Mutating a minibinder against a cyanobacterial ArsR family regulator

The target is an ArsR family transcriptional regulator from Cyanobacterium.

Target sequence: MVELKIFPSHYKGEQTRQNIIKFLSENNGKNPEQIALAINKSVVQTKRQLSKLLSVGAIVKRDNLYFITPKAHNVNITDYWH

Starting minibinder sequence: SMVEDVRREIERLIREAKTPNKGYMAALRLIERVLAQVSDPKERERLQDELTMISIAIFLAVQAQ

Structure prediction before any mutation:
Amino acid sequence: MVELKIFPSHYKGEQTRQNIIKFLSENNGKNPEQIALAINKSVVQTKRQLSKLLSVGAIVKRDNLYFITPKAHNVNITDYWH
Amino acid sequence: SMVEDVRREIERLIREAKTPNKGYMAALRLIERVLAQVSDPKERERLQDELTMISIAIFLAVQAQ
């Protein structure tokens, strides 16, 4: 039987990104330190996930503040494809 | 113009909501409805960027008051 390879880091990263989206949906326009505190992650880890969210257009950055975009609802690729 | 009409409604949503953030989220839902009527992917992306930036500008202006 072929094992489906789902790495733990994929789940952690996606969970962190979803937590960021949820936080910003309720608290738009926050900087990385505010976001990191709210989601209980390091600033370094938070910036890494913010970079990924930027790359797919789920958020935008202005003056070191981050804002939700209309694309945030489609960040989950599996939901987007179903 | 359609963009002017949408901008005006975005401003109303943000200024009249219980909180500016709730208004901003309502503005994003409005933008999604507008984008659904645009068939050209390039025009959808351009319009999304424009309307999102308008929403951010209004949100920041309201927060600064």

All structures and binding effects described here are computed predictions, and none is an experimental measurement.

Problem: What does Tyr24→Trp/Leu60→Ile do to the starting binder?

Solution: Predicted binding is greatly reduced, and the mutation pair is dropped. Tyr24, on the binder's second helix, lies against target Asn28 and hydrogen bonds to the backbone of target Ile68. Leu60, on the third helix, meets target Arg62 and Phe67. The mutant cannot be placed reliably, and either change could be responsible.

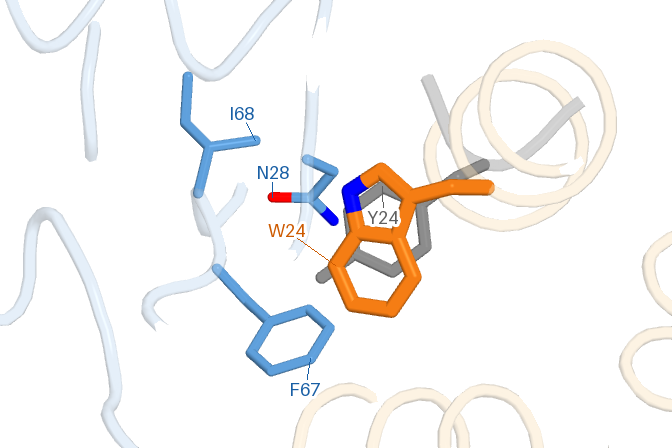
Binder Tyr24→Trp near target Asn28, Phe67 and Ile68, with the old side chain gray, the new one orange and the target's residues blue. Here and below, any dashes link polar atoms that lie close in one sampled model; the text follows the consensus of the predictions, so the two can differ.

Problem: How does the binder respond to Leu60→Phe?

Solution: This is predicted to destabilize the complex severely. Leucine rests on the target's strand residues Arg62 and Phe67, whereas phenylalanine yields no dependable binding arrangement. A rigid ring may fit this spot poorly despite being hydrophobic.

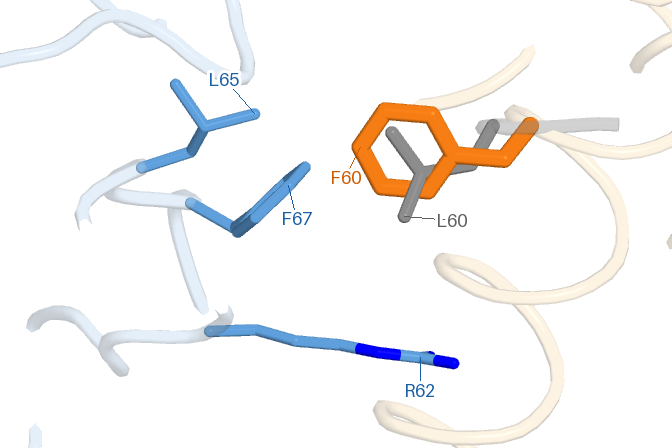
Binder Leu60→Phe, laid onto the earlier design's pose, near target Arg62, Leu65 and Phe67.

Problem: What about Thr52→Ala/Leu60→Ile, both on the binder's third helix?

Solution: Predicted binding is much weaker. Thr52 only grazes target Thr69 and Pro70, and the mutant's position on the target is uncertain. All three mutants lacking Leu60 fare badly, suggesting that leucine's shape matters, although isoleucine is never tested alone.

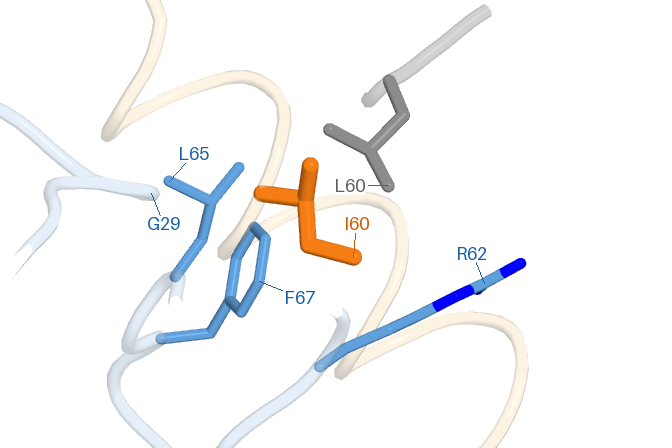
Binder Leu60→Ile, overlaid on the earlier design's pose, beside target Arg62, Leu65 and Phe67.

Problem: What follows from Asn21→His/Leu28→Phe on the binder's second helix?

Solution: The pair is predicted to be very harmful. Asn21 hydrogen bonds to the backbone of target Ser25 and Asn28, while histidine bonds to the backbone of target Glu26 instead. Phe28 keeps leucine's contacts with target Thr69 and Pro70 but loses Ile68. Either loss may matter, and new contacts from binder Ile56 to target Val60 and Arg62 do not compensate.

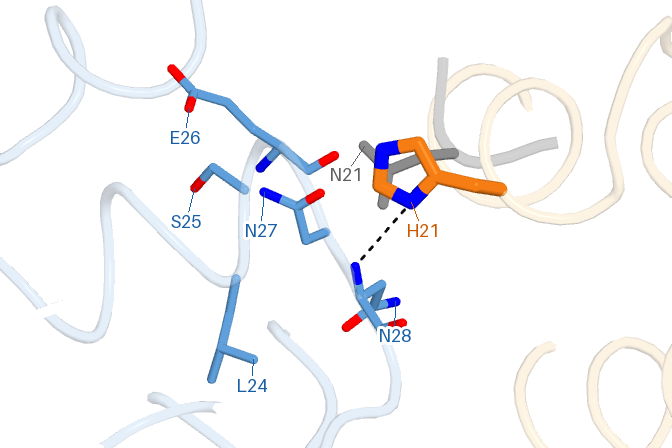
Binder Asn21→His alongside target Ser25, Glu26, Asn27 and Asn28.

Problem: What happens with the binder charge reversal Glu32→Lys?

Solution: Predicted binding is sharply reduced, and no trustworthy pose emerges. Glu32, on the second helix, only brushes target Pro70, so its contacts do not explain an effect this large.

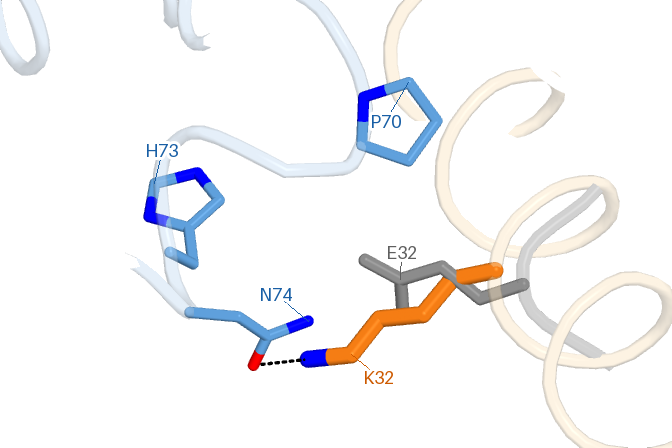
Binder Glu32→Lys near target Pro70, His73 and Asn74.

Problem: How does Leu28→Trp affect the binder?

Solution: Predicted binding is essentially unchanged. Tryptophan retains leucine's contacts with target Ile68, Thr69 and Pro70, reaches His73, and hydrogen bonds to the Thr69 backbone. There seems to be room for a large ring, but the extra contacts bring no clear gain. The starting design remains the current lead.

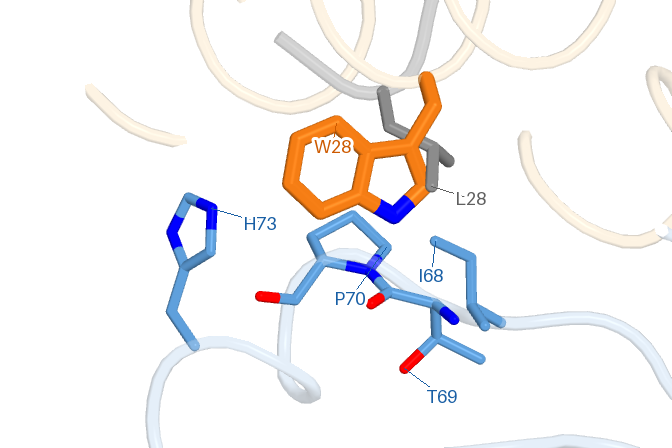
Binder Leu28→Trp with target Ile68, Thr69, Pro70 and His73.

Problem: And Ile31→Phe, one turn along the same binder helix?

Solution: The mutation is predicted to destabilize the complex greatly. Isoleucine leans on target Pro70, and with phenylalanine the binder finds no convincing placement. The ring may crowd the proline or disturb the binder's own helices.

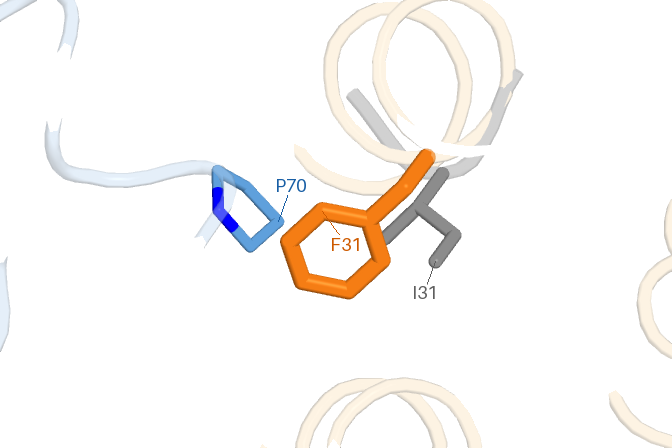
Binder Ile31→Phe, laid onto the earlier design's pose, next to target Pro70.

Problem: What is the effect of Ile56→Val on the binder's third helix?

Solution: Predicted binding is improved, and this mutant becomes the current lead. Isoleucine contacts target Phe67, while valine contacts both Phe67 and Arg62. Binder Met53 also settles onto target Val60 and Arg62. Removing one carbon may let the helix sit more snugly against the target's strands.

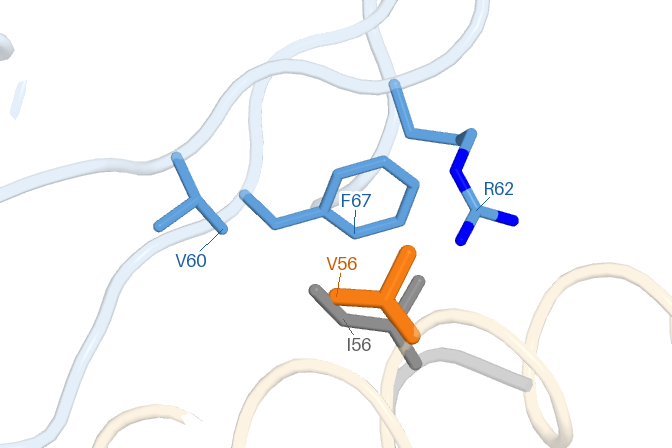
Binder Ile56→Val facing target Val60, Arg62 and Phe67.

Problem: How does the current lead take Met25→Tyr/Glu32→Tyr?

Solution: Predicted binding is weaker. Met25 touches target Ser25 and Ile68. Tyrosine keeps both and adds backbone hydrogen bonds along target Leu24 to Asn28, and binder Arg29 reaches target Trp81. However, binder Asn21 loses its bond to target Ser25 and its packing on Glu26, and Tyr32 gives up glutamate's contact with target Pro70. Tyr25 may compete with Asn21, though the two mutations are not separated.

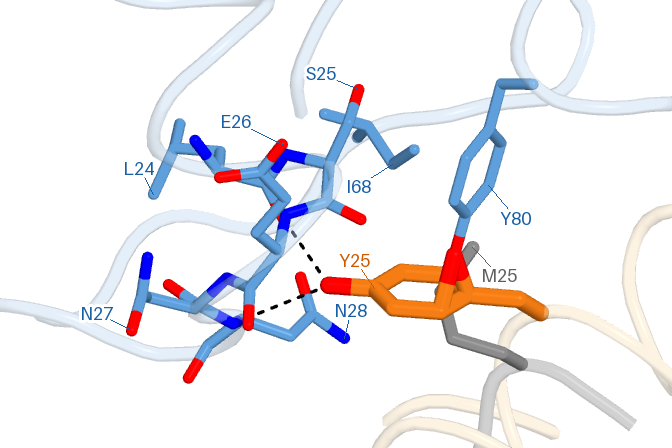
Binder Met25→Tyr near target Leu24 through Asn28 and Ile68.

Problem: What comes of Met53→Ile/Phe59→Leu on the binder's third helix?

Solution: Together they are predicted to be highly harmful. Met53 covers target Val60 and Arg62, and Phe59 lies against target Asn28 and Phe67. The mutant has no reliable pose. Shorter reach or the missing aromatic ring could be the cause.

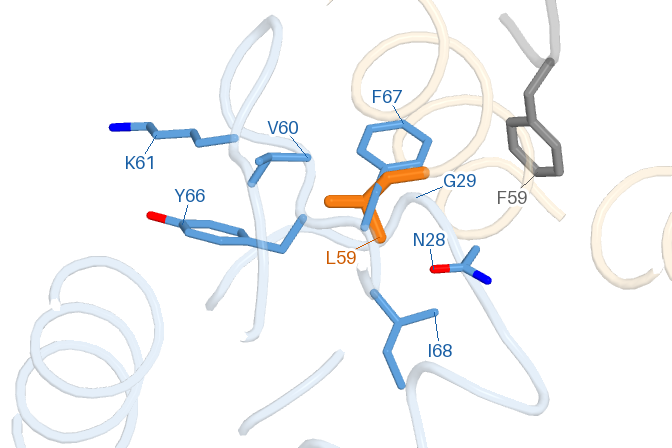
Binder Phe59→Leu, overlaid on the earlier design's pose, near target Asn28, Gly29 and Phe67.

Problem: What does Phe59→Tyr do to the binder?

Solution: It is predicted to be harmless, but does not displace the current lead. The ring stays on target Phe67, and packing against target Asn28 gives way to a hydrogen bond with its backbone. Binder Thr52 also picks up target Val60. Either ring appears to serve.

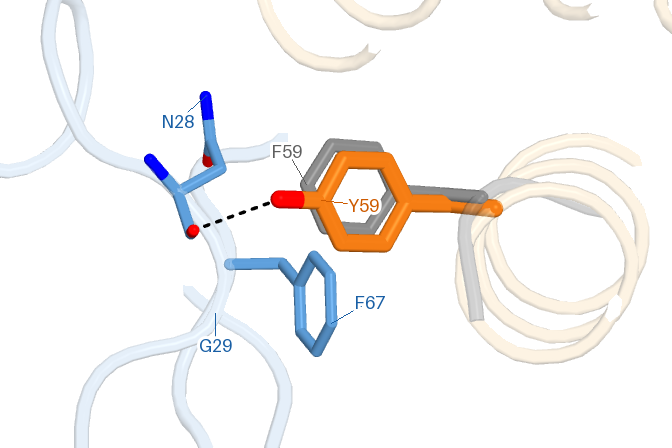
Binder Phe59→Tyr beside target Asn28, Gly29 and Phe67.

Problem: How does Asn21→Arg play out in the binder?

Solution: Predicted binding is far weaker. In the current lead, Asn21 hydrogen bonds to the backbone of target Ser25, Glu26 and Asn28, and to the Asn28 side chain. Arginine merely rests on Glu26, forming no salt bridge, and binder Glu45 loses its salt bridge with target Lys71. A short amide seems better suited to this helix end and loop.

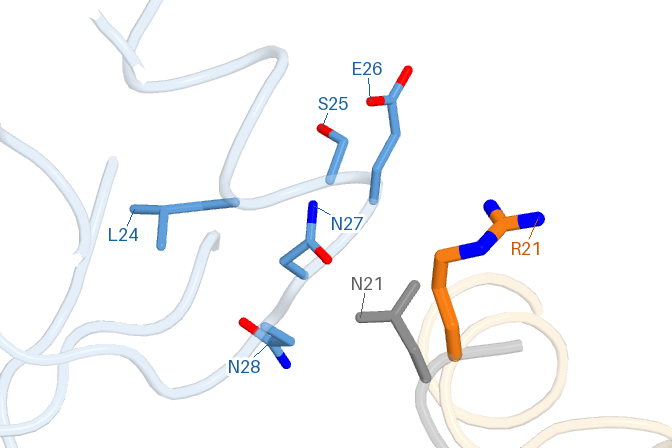
Binder Asn21→Arg with target Ser25, Glu26, Asn27 and Asn28.

Problem: What results from Tyr24→Trp/Gln48→Ile in the current lead?

Solution: Predicted binding is reduced. Trp24 preserves the backbone bond to target Ile68 and adds a bond to target Asn28, but no longer packs against Ile68. On the third helix, Ile48 keeps target Lys71 but loses glutamine's contact with Pro70. Binder Met53, Phe59 and Leu60 each shed a contact too. The fit may loosen along that helix, though neither mutation can be singled out.

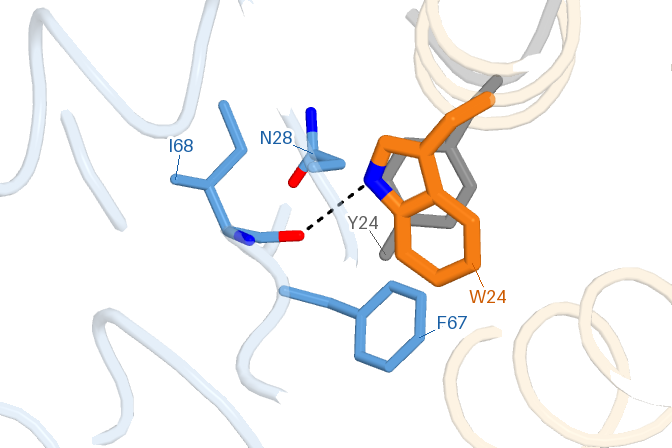
Binder Tyr24→Trp against target Asn28, Phe67 and Ile68.

Problem: What does the binder make of Asn21→Trp?

Solution: The complex is predicted to be strongly destabilized. Tryptophan lies on target Ser25 and Glu26 without any of asparagine's hydrogen bonds, and the binder shifts position. As with arginine, a bigger side chain apparently cannot replace that polar network.

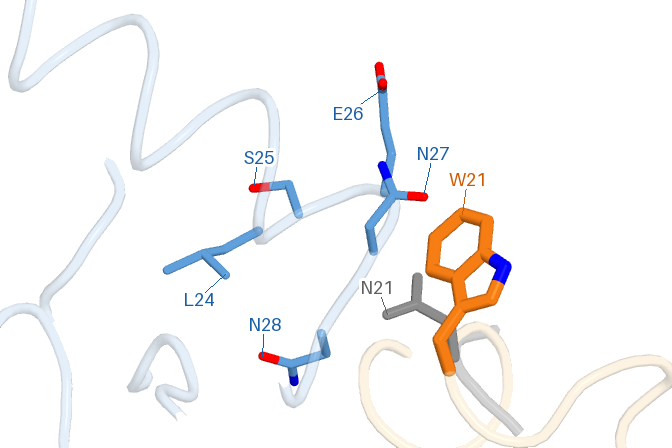
Binder Asn21→Trp near target Ser25, Glu26, Asn27 and Asn28.

Problem: How does the current lead respond to Glu32→Leu/Ala57→Asp?

Solution: Predicted binding is stronger, and both mutations join Val56 in the current lead. Leucine takes over glutamate's contact with target Pro70, offering the ring a nonpolar partner. On the third helix, Ala57 makes no lasting contact, but aspartate forms a salt bridge with target Arg62. Binder Phe59 slips off target Asn28. The salt bridge is a plausible source of the gain, but it is not tested alone.

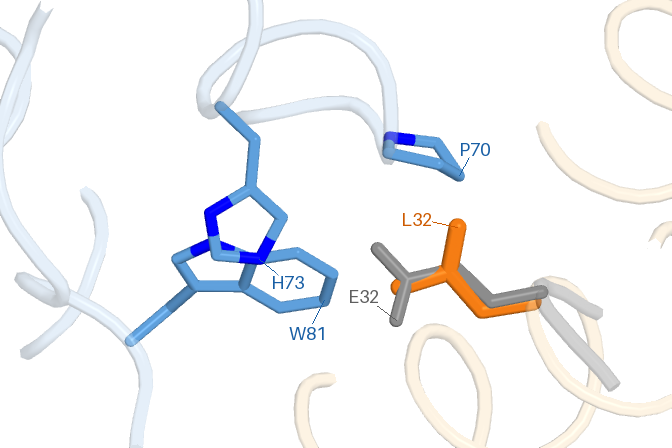
Binder Glu32→Leu near target Pro70, His73 and Trp81.

Problem: What happens when the binder now takes Leu32→Lys?

Solution: Predicted binding is about the same, so leucine stays. Lysine only skims target Pro70, while binder Ile31 moves into contact with it. Leucine therefore seems dispensable, pointing indirectly to Asp57 for the previous gain. The contacts do not reveal why lysine is tolerated here but so damaging in the starting design.

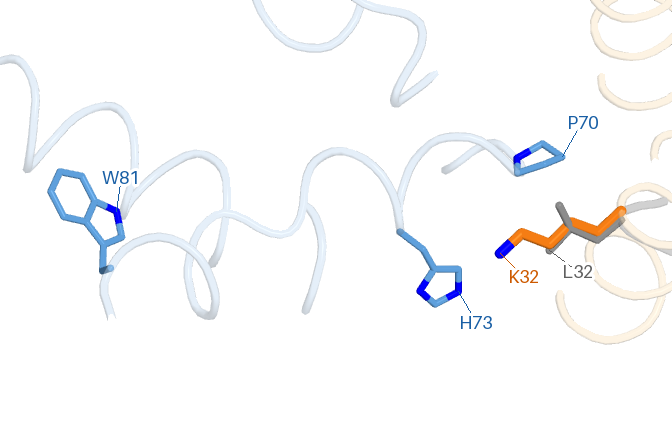
Binder Leu32→Lys near target Pro70, His73 and Trp81.

Problem: What about Gln48→Glu/Val56→Ile on the binder's third helix?

Solution: Predicted binding is effectively unchanged, and the current lead stands. Glu48 keeps target Pro70 and Lys71 and adds a salt bridge to the lysine. Ile56, like valine, meets target Arg62 and Phe67. Other contacts reshuffle, with binder Met53 again off target Val60. The salt bridge might offset a cost of restoring isoleucine, or both changes might matter little here.

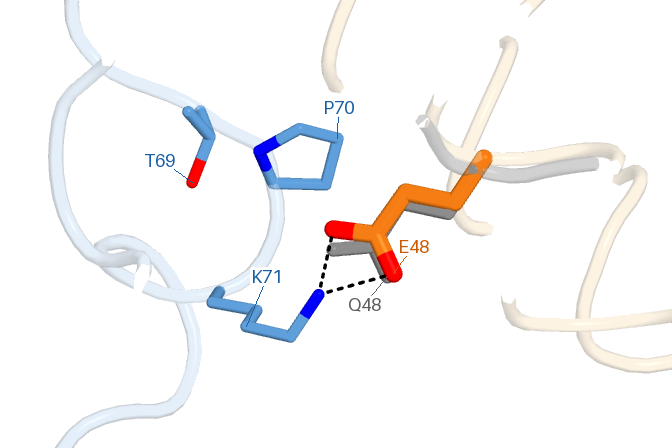
Binder Gln48→Glu beside target Thr69, Pro70 and Lys71.

Problem: How does Met53→Glu affect the binder?

Solution: The mutation is predicted to be harmless without being helpful, and it is not kept. Methionine's packing on target Val60 and Arg62 is exchanged for a salt bridge with Arg62. With binder Asp57 already paired to that arginine in the current lead, a second acid may only make up for the lost packing.

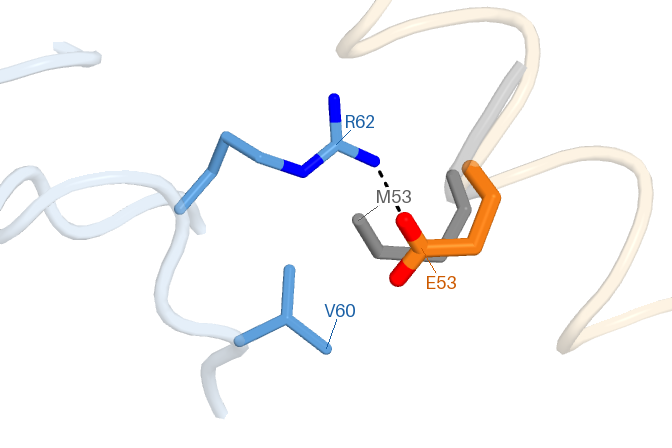
Binder Met53→Glu facing target Val60 and Arg62.

The best design overall carries Glu32→Leu/Ile56→Val/Ala57→Asp. Its predicted binding is much stronger than that of the starting design, and its interface is modelled with confidence.

Final sequence: SMVEDVRREIERLIREAKTPNKGYMAALRLILRVLAQVSDPKERERLQDELTMISVDIFLAVQAQ

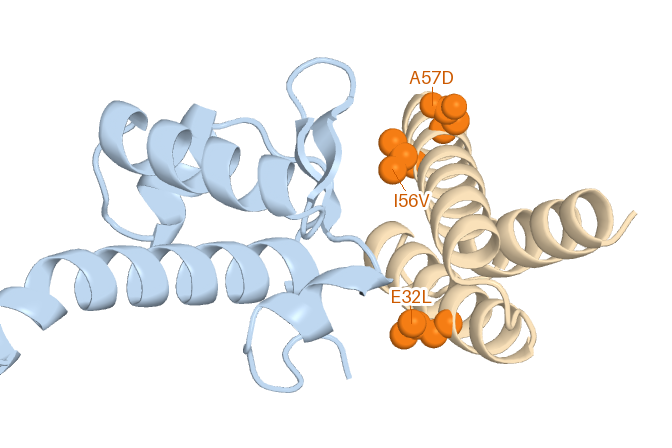
The whole final complex, with the target pale blue, the binder pale orange and the side chains that differ from the start as orange spheres.

The predictions favor a binder that engages three parts of this target. At target Ser25 to Asn28, they favor a short hydrogen-bonding amide, binder Asn21, over arginine, tryptophan and probably histidine. Binder Tyr24 and Met25 bridge from there to target Ile68, and the mutants that enlarge them, always alongside another change, lose ground.

Over target Val60, Arg62 and Phe67, the predictions favor well-fitted hydrophobic side chains on the binder: valine at 56, phenylalanine or tyrosine at 59, and leucine at 60, where phenylalanine and probably isoleucine are best avoided. An acid at binder position 57 complements target Arg62, and position 53 accepts methionine or glutamate.

Around target Pro70, binder position 28 takes leucine or tryptophan, position 31 prefers isoleucine to phenylalanine, and position 32 accepts leucine or, in the final background, lysine. Binder Thr52 and Gln48 complete this patch, and Glu45 pairs with target Lys71. Throughout, extra bulk or an extra hydrogen bond is no guarantee of stronger predicted binding, especially when existing contacts are lost in exchange.